Edits to a minibinder against Vibrio NusB

The target was the transcription antitermination factor NusB from Vibrio.

Target sequence: MATNKKKLARVVNTHRANLIKLYSLNFEGSATQAIEQITTRAVERAYEQHGPPPPGEVMKAWVIESRAPQWVCRATFDLLIELDWLPNTDIEKAIAARFLLLNDYPISESWKALLGEWLELAKQAQKENSDEYE

Starting binder sequence: DNRIAREIMGLISFLAFLIDEIQASGDDSAEAREAIRLLRRMMAILWDLFWEEKPRQRRRRRRRRRRQ

Backbone model:
């Protein structure tokens, strides 16, 4: 029970900055434009309060230190999905499972097949957090 | 389409993997800390290079296609 929650949280917390790298690979434009898009999406979806975009150098620090804020990752995930990105590695699947649920995406049969046990671990972790802190 | 940018990002990810391996080993010696510092510095340089390589190439290609 606690072991499954810690396993997903450990993988996601360690690696969610990978979303920034994946988005940067697929994004057409400058680093400044990329962070502007991420910030705009986060404000639009209420993942973050209104404010100016951070400077592009902040993405560098987030990637190097593997410490991206959740609001950044939530917005970046939305943008990646719009670019038709699909997870390929187990780490990417764990991240996708977390953020599909966190961002309240409908879970298609193809997503279920692709994510496998990672989706069940994410569902369990999210249910436990919701029950605990509501 | 931008193979150089993809290769640079692959190197960034490989350096991040090396840092993860050092940290997972539990080695907190001065040598390990210096290695991580240097790897992060290399990642910072590669990150800047990725963005420099990426926008310049795509903007040139879009200008040529607009003539059609």

Binding was never measured; all structures and effects described here are computed predictions.

(1) The edit F50->Y lowered predicted affinity relative to the reference, meaning the best design so far, here the starting binder. F50, in the binder's second helix, lay against target residues S24 and L25. Tyrosine kept this packing and added hydrogen bonding to their backbone. The hydroxyl may have cost more in lost hydration or crowding than it returned. The edit was dropped.

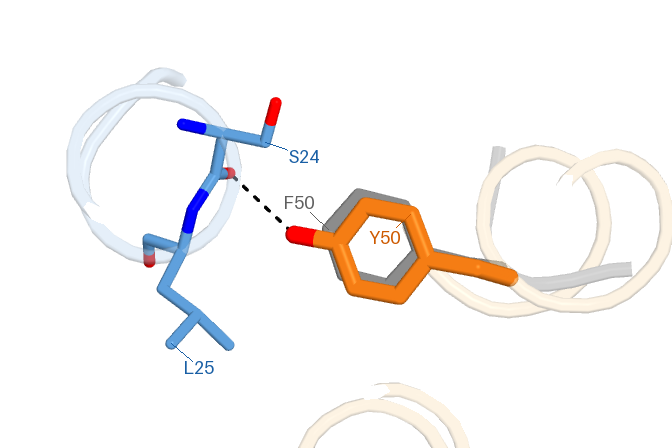
F50->Y beside target S24 and L25, with the old side chain in gray, the new one in orange and target residues in blue. Only one of the repeated predictions is pictured each time, with dashes for its possible hydrogen bonds; the discussion ignores those that don't recur across predictions.

(2) With F50->Q/K54->M/R62->Q, predicted binding suffered badly, and the mutant could not be placed reliably on the target. In the reference, F50 covered target S24 and L25, K54 hydrogen-bonded to the target backbone at S24 and F27, and R62 had no lasting contact. Glutamine lacks an aromatic face, and methionine cannot replace lysine as a hydrogen-bond donor. Either loss could have mattered, but the edits were not separated, and none was kept.

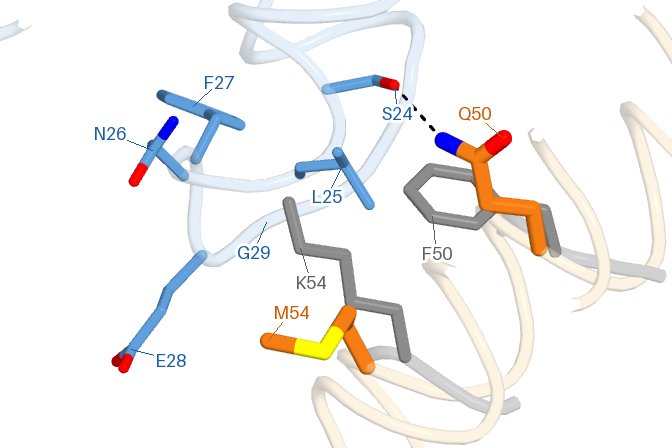
F50->Q and K54->M beside target residues S24 through G29.

(3) R6->H: modelled binding held roughly steady against the reference. R6, in the first helix, only grazed target L25, whereas the histidine ring rested against it. This extra packing apparently added little, and R6 was retained.

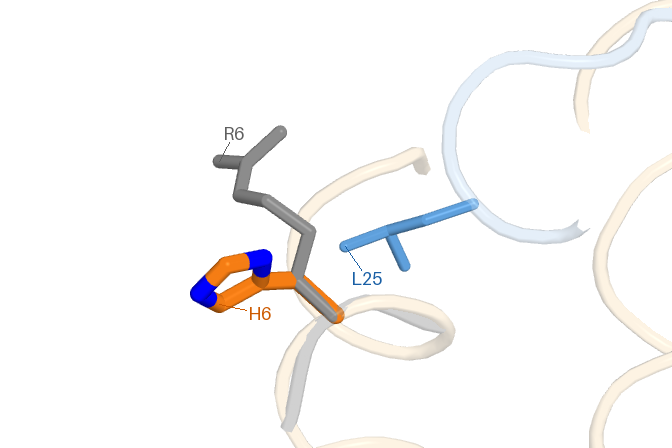
R6->H beside target L25.

(4) The S13->N mutant was predicted to bind the target more tightly. Serine at this first-helix position hydrogen-bonded to target K21, and asparagine did the same, so the contacts alone did not explain the gain. The longer side chain may have offered its amide oxygen to the lysine at a better distance or angle. This mutant became the reference.

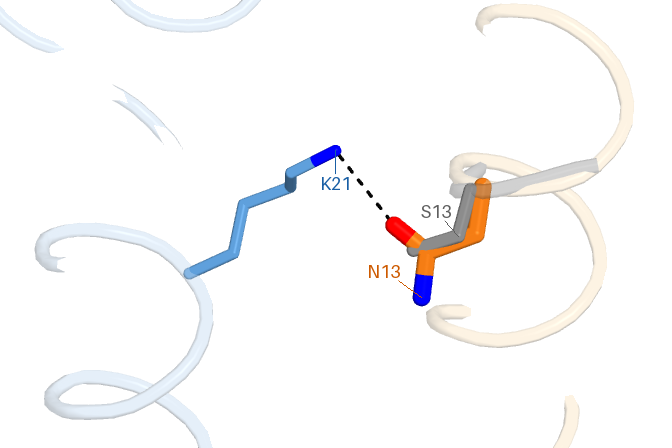
S13->N beside target K21.

(5) The combination R6->I/D48->Q/F50->L sharply lowered predicted affinity. Isoleucine at position 6 brushed target L25 much as arginine had. In the second helix, replacing D48 with neutral glutamine removed the salt bridge to target K60 and left no stable contact there. Leucine at position 50 made only slight contact with L25, where phenylalanine had covered both S24 and L25. The lost charge pair and the reduced packing were both plausible causes, and the reference was unchanged.

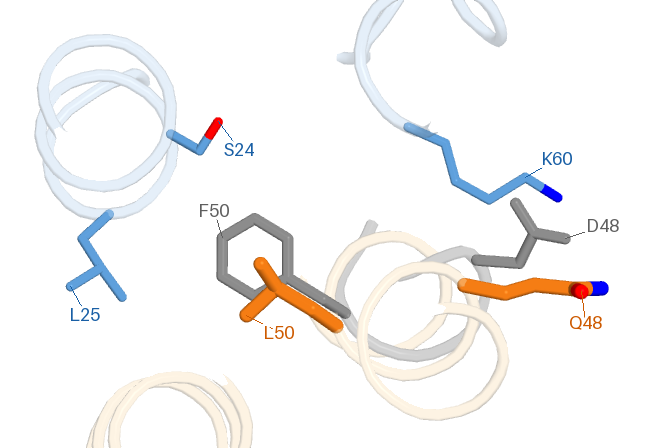
D48->Q and F50->L beside target S24, L25 and K60.

(6) For F50->W, computed binding fell steeply. Tryptophan still lay against target S24 and L25, but the binder's W47, about one helical turn away, lost its packing against target M59. The larger ring may have shifted the helix on the target surface. Together with the tyrosine result, this suggested that the site suited phenylalanine and had little room for more. F50 was retained.

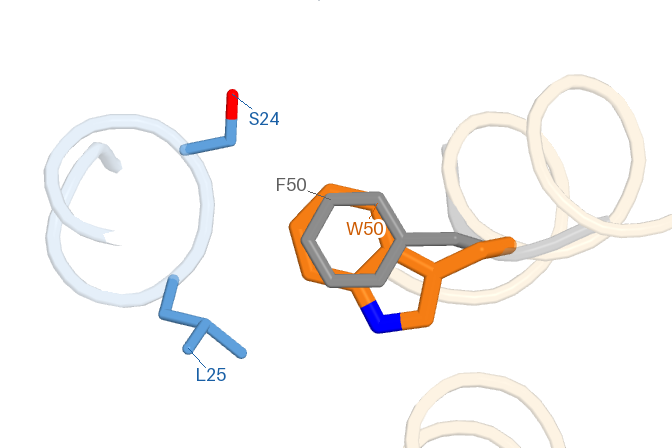
F50->W beside target S24 and L25.

(7) R40->K/P55->V/Q57->Y: modelled binding improved over the reference. R40, in the second helix, had rested against target I64 and E65. Lysine preserved that packing and also formed a salt bridge with E65. Positions 55 and 57 had no persistent target contact before or after, and the binder's M9 lost its contact with target L25. The new charge pair may have helped, as might removing a proline, which tends to disrupt helices. No edit was tested alone, so the gain belonged to the set, and all three were carried into the new reference.

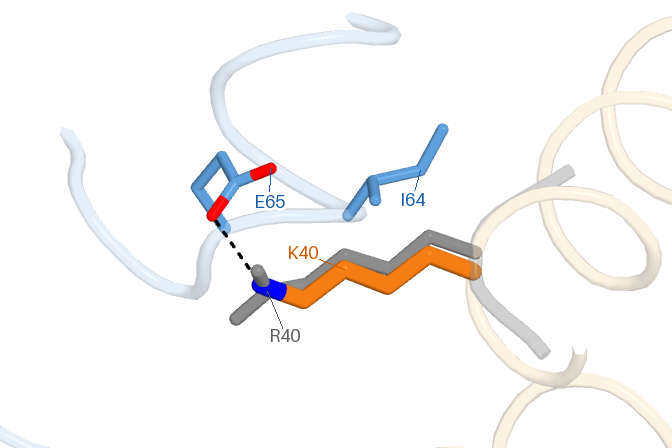
R40->K beside target I64 and E65.

(8) The E31->A mutant was expected to bind about as tightly as the reference. Neither glutamate nor alanine at this second-helix position made sustained contact with the target, consistent with the charge being dispensable for binding. The edit was not adopted.

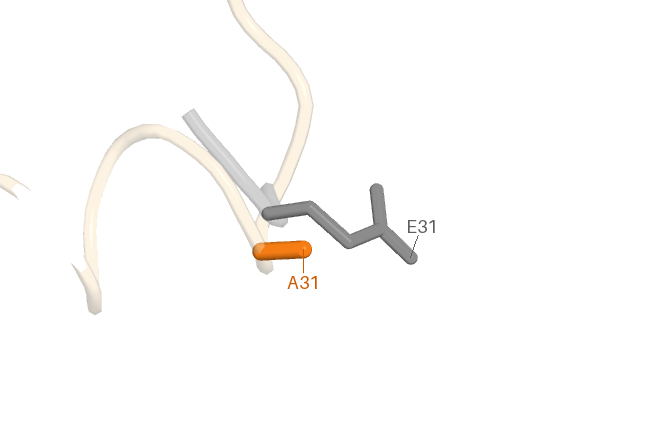
E31->A, with no target residue near enough to be drawn.

(9) The edits I12->V/K40->H/F50->W greatly reduced predicted affinity and left the mutant without a dependable bound arrangement. In the reference, I12 grazed target K21, K40 lay against I64 and paired with E65, and F50 covered S24 and L25. Histidine is shorter than lysine and mostly uncharged at neutral pH, making it a poor substitute in a salt bridge. However, F50->W alone had already been very unfavorable in an earlier reference, so little could be concluded about the other two edits. All were dropped.

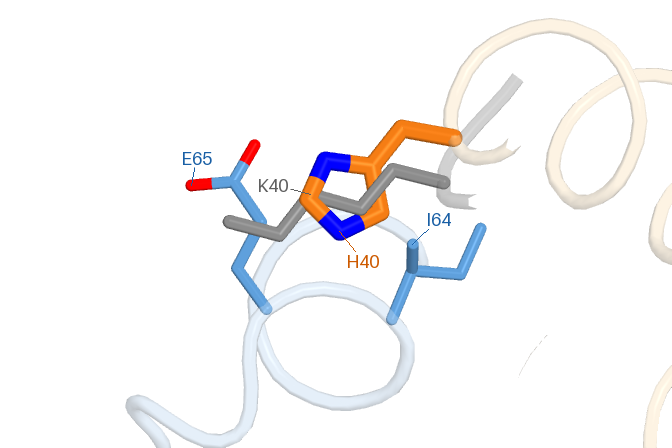
K40->H beside target I64 and E65.

(10) With R41->A, predicted binding was essentially unaffected. Although it was next to K40 in the second helix, R41 had no regular contact with the target, and neither did alanine. Neighboring residues in a helix point in different directions, so one can serve the interface while the next does not. The reference stood.

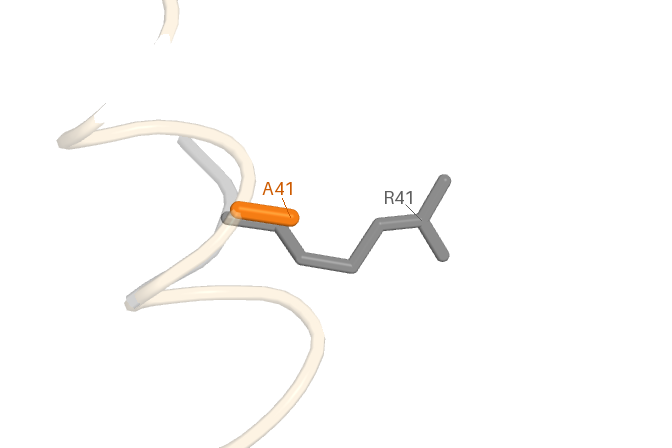
R41->A, with no target residue near enough to be drawn.

(11) R58->H: computed binding stayed close to that of the reference. R58, farther along the second helix, lay against G29 in a target loop and hydrogen-bonded to its backbone. Histidine gave up these interactions and only skimmed target E28. The G29 contact therefore seemed to contribute little, perhaps because water competes readily for exposed hydrogen bonds. R58 was retained.

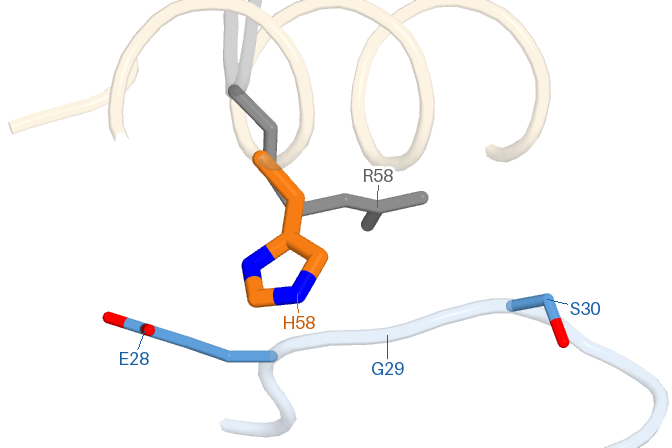
R58->H beside target E28, G29 and S30.

(12) The D1->S mutant was predicted to bind much like the reference. This residue sat in the loop at the binder's N-terminus and had no stable target contact as either aspartate or serine. The edit was not carried forward.

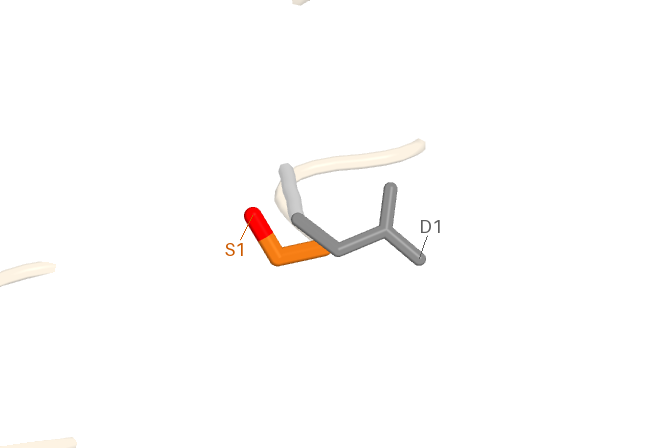
D1->S, with no target residue near enough to be drawn.

(13) The edit I12->R lowered predicted affinity by a wide margin. I12, in the first helix, had made only light contact with target K21, and arginine brought a second positive charge close to that lysine. Elsewhere, the binder's K54 lost its hydrogen bond to the backbone of target L25, while M9 gained packing against L25 and A44 against target K60. Charge repulsion was the likeliest cause of the decline, possibly with a shift of the binder that the added packing did not offset. I12 was retained.

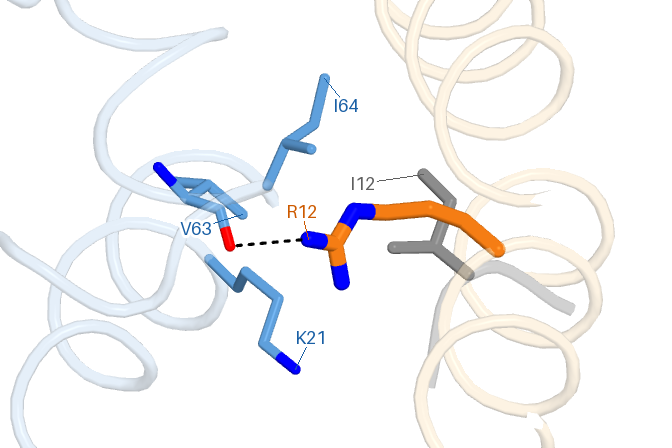
I12->R beside target K21, V63 and I64.

(14) For D20->E, modelled binding showed no clear change. D20, in the first helix, scarcely reached target H15, while the longer glutamate formed a hydrogen bond with it. As at position 6, firming up a marginal contact brought no evident benefit, and the reference was kept.

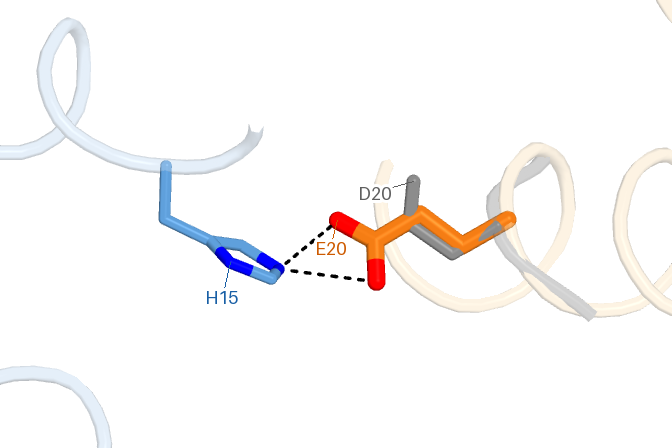
D20->E beside target H15.

(15) R58->K: predicted binding remained about level with the reference. Lysine kept the positive charge but lost the packing and backbone hydrogen bond at target G29, making only glancing contact with target E28 and Q33. The binder's W51 gained packing against G29. Since histidine had also been tolerated here, arginine's hold on this loop appeared nonessential. The edit was not adopted.

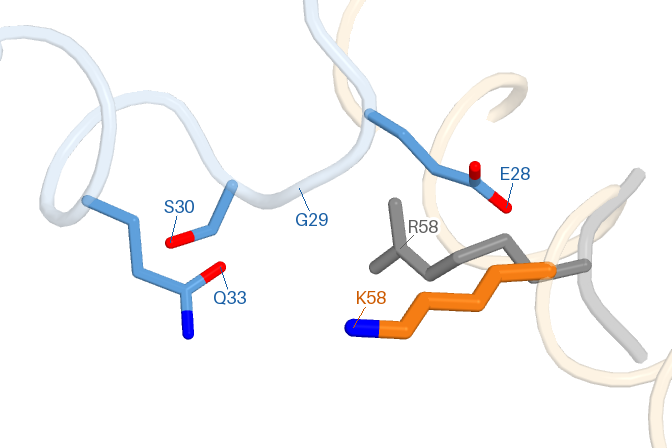
R58->K beside target E28, G29, S30 and Q33.

(16) The A44->G mutant was expected to bind about as well as the reference. A44, in the second helix between K40 and W47, only brushed target K60 and I64, and glycine did likewise. The methyl group seemed to add little, and the usual tendency of glycine to weaken helices had no evident effect. A44 was retained.

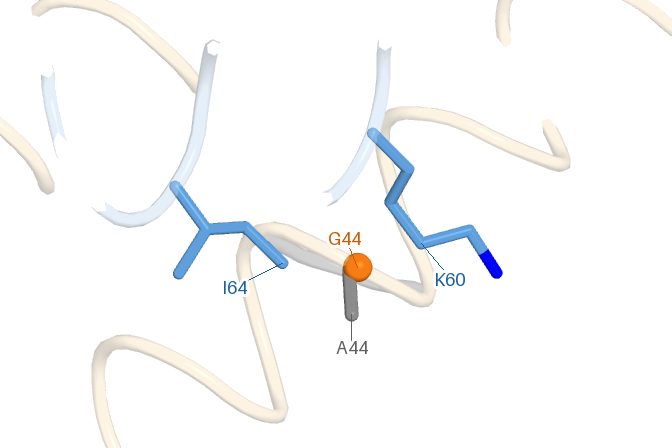
A44->G beside target K60 and I64.

The best design overall was mutant 7, which carried S13->N/R40->K/P55->V/Q57->Y relative to the start. It was predicted to bind better than the starting binder, and its interface was modelled with confidence.

Final binder sequence: DNRIAREIMGLINFLAFLIDEIQASGDDSAEAREAIRLLKRMMAILWDLFWEEKVRYRRRRRRRRRRQ

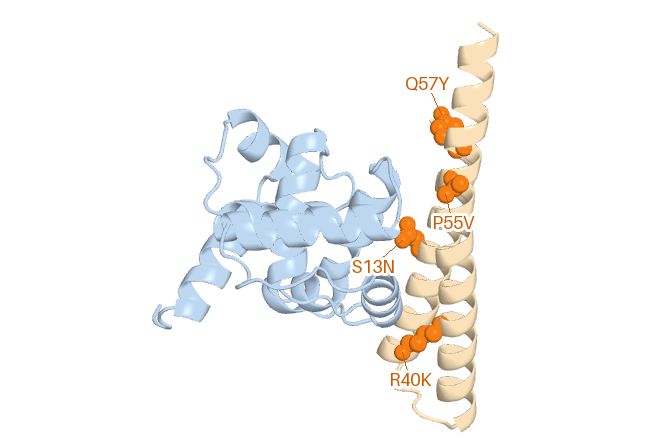
The final complex, with the target in pale blue, the binder in pale orange and the side chains that differ from the start as orange spheres.

The predictions favored a binder whose second helix presented large nonpolar side chains to the target. F50 covered target S24 and L25, W47 lay against M59, K60 and V63, W51 against S24, F27, S30, A31 and A34, and M43 against I64. Of these binder positions only 50 was varied, and phenylalanine was preferred. Tyrosine was worse and tryptophan much worse, while leucine and glutamine appeared only in combinations that fared very poorly.

Around this core, the favored design matched the target's charged and polar groups. It had lysine at 40 paired with target E65, aspartate at 48 paired with target K60, and lysine at 54 donating hydrogen bonds to the target backbone at S24, L25 and F27. These positions were edited only in combinations, so their individual contributions remained uncertain, as did those of V55 and Y57. On the first helix, M9 rested against target K21, and asparagine was favored over serine at 13 as that lysine's hydrogen-bond partner.

The predictions argued most clearly against a positive charge at binder position 12, close to target K21, and against enlarging F50. The single edits tried at binder positions 1, 6, 20, 31, 41, 44 and 58 made little predicted difference, even when they added or removed a contact.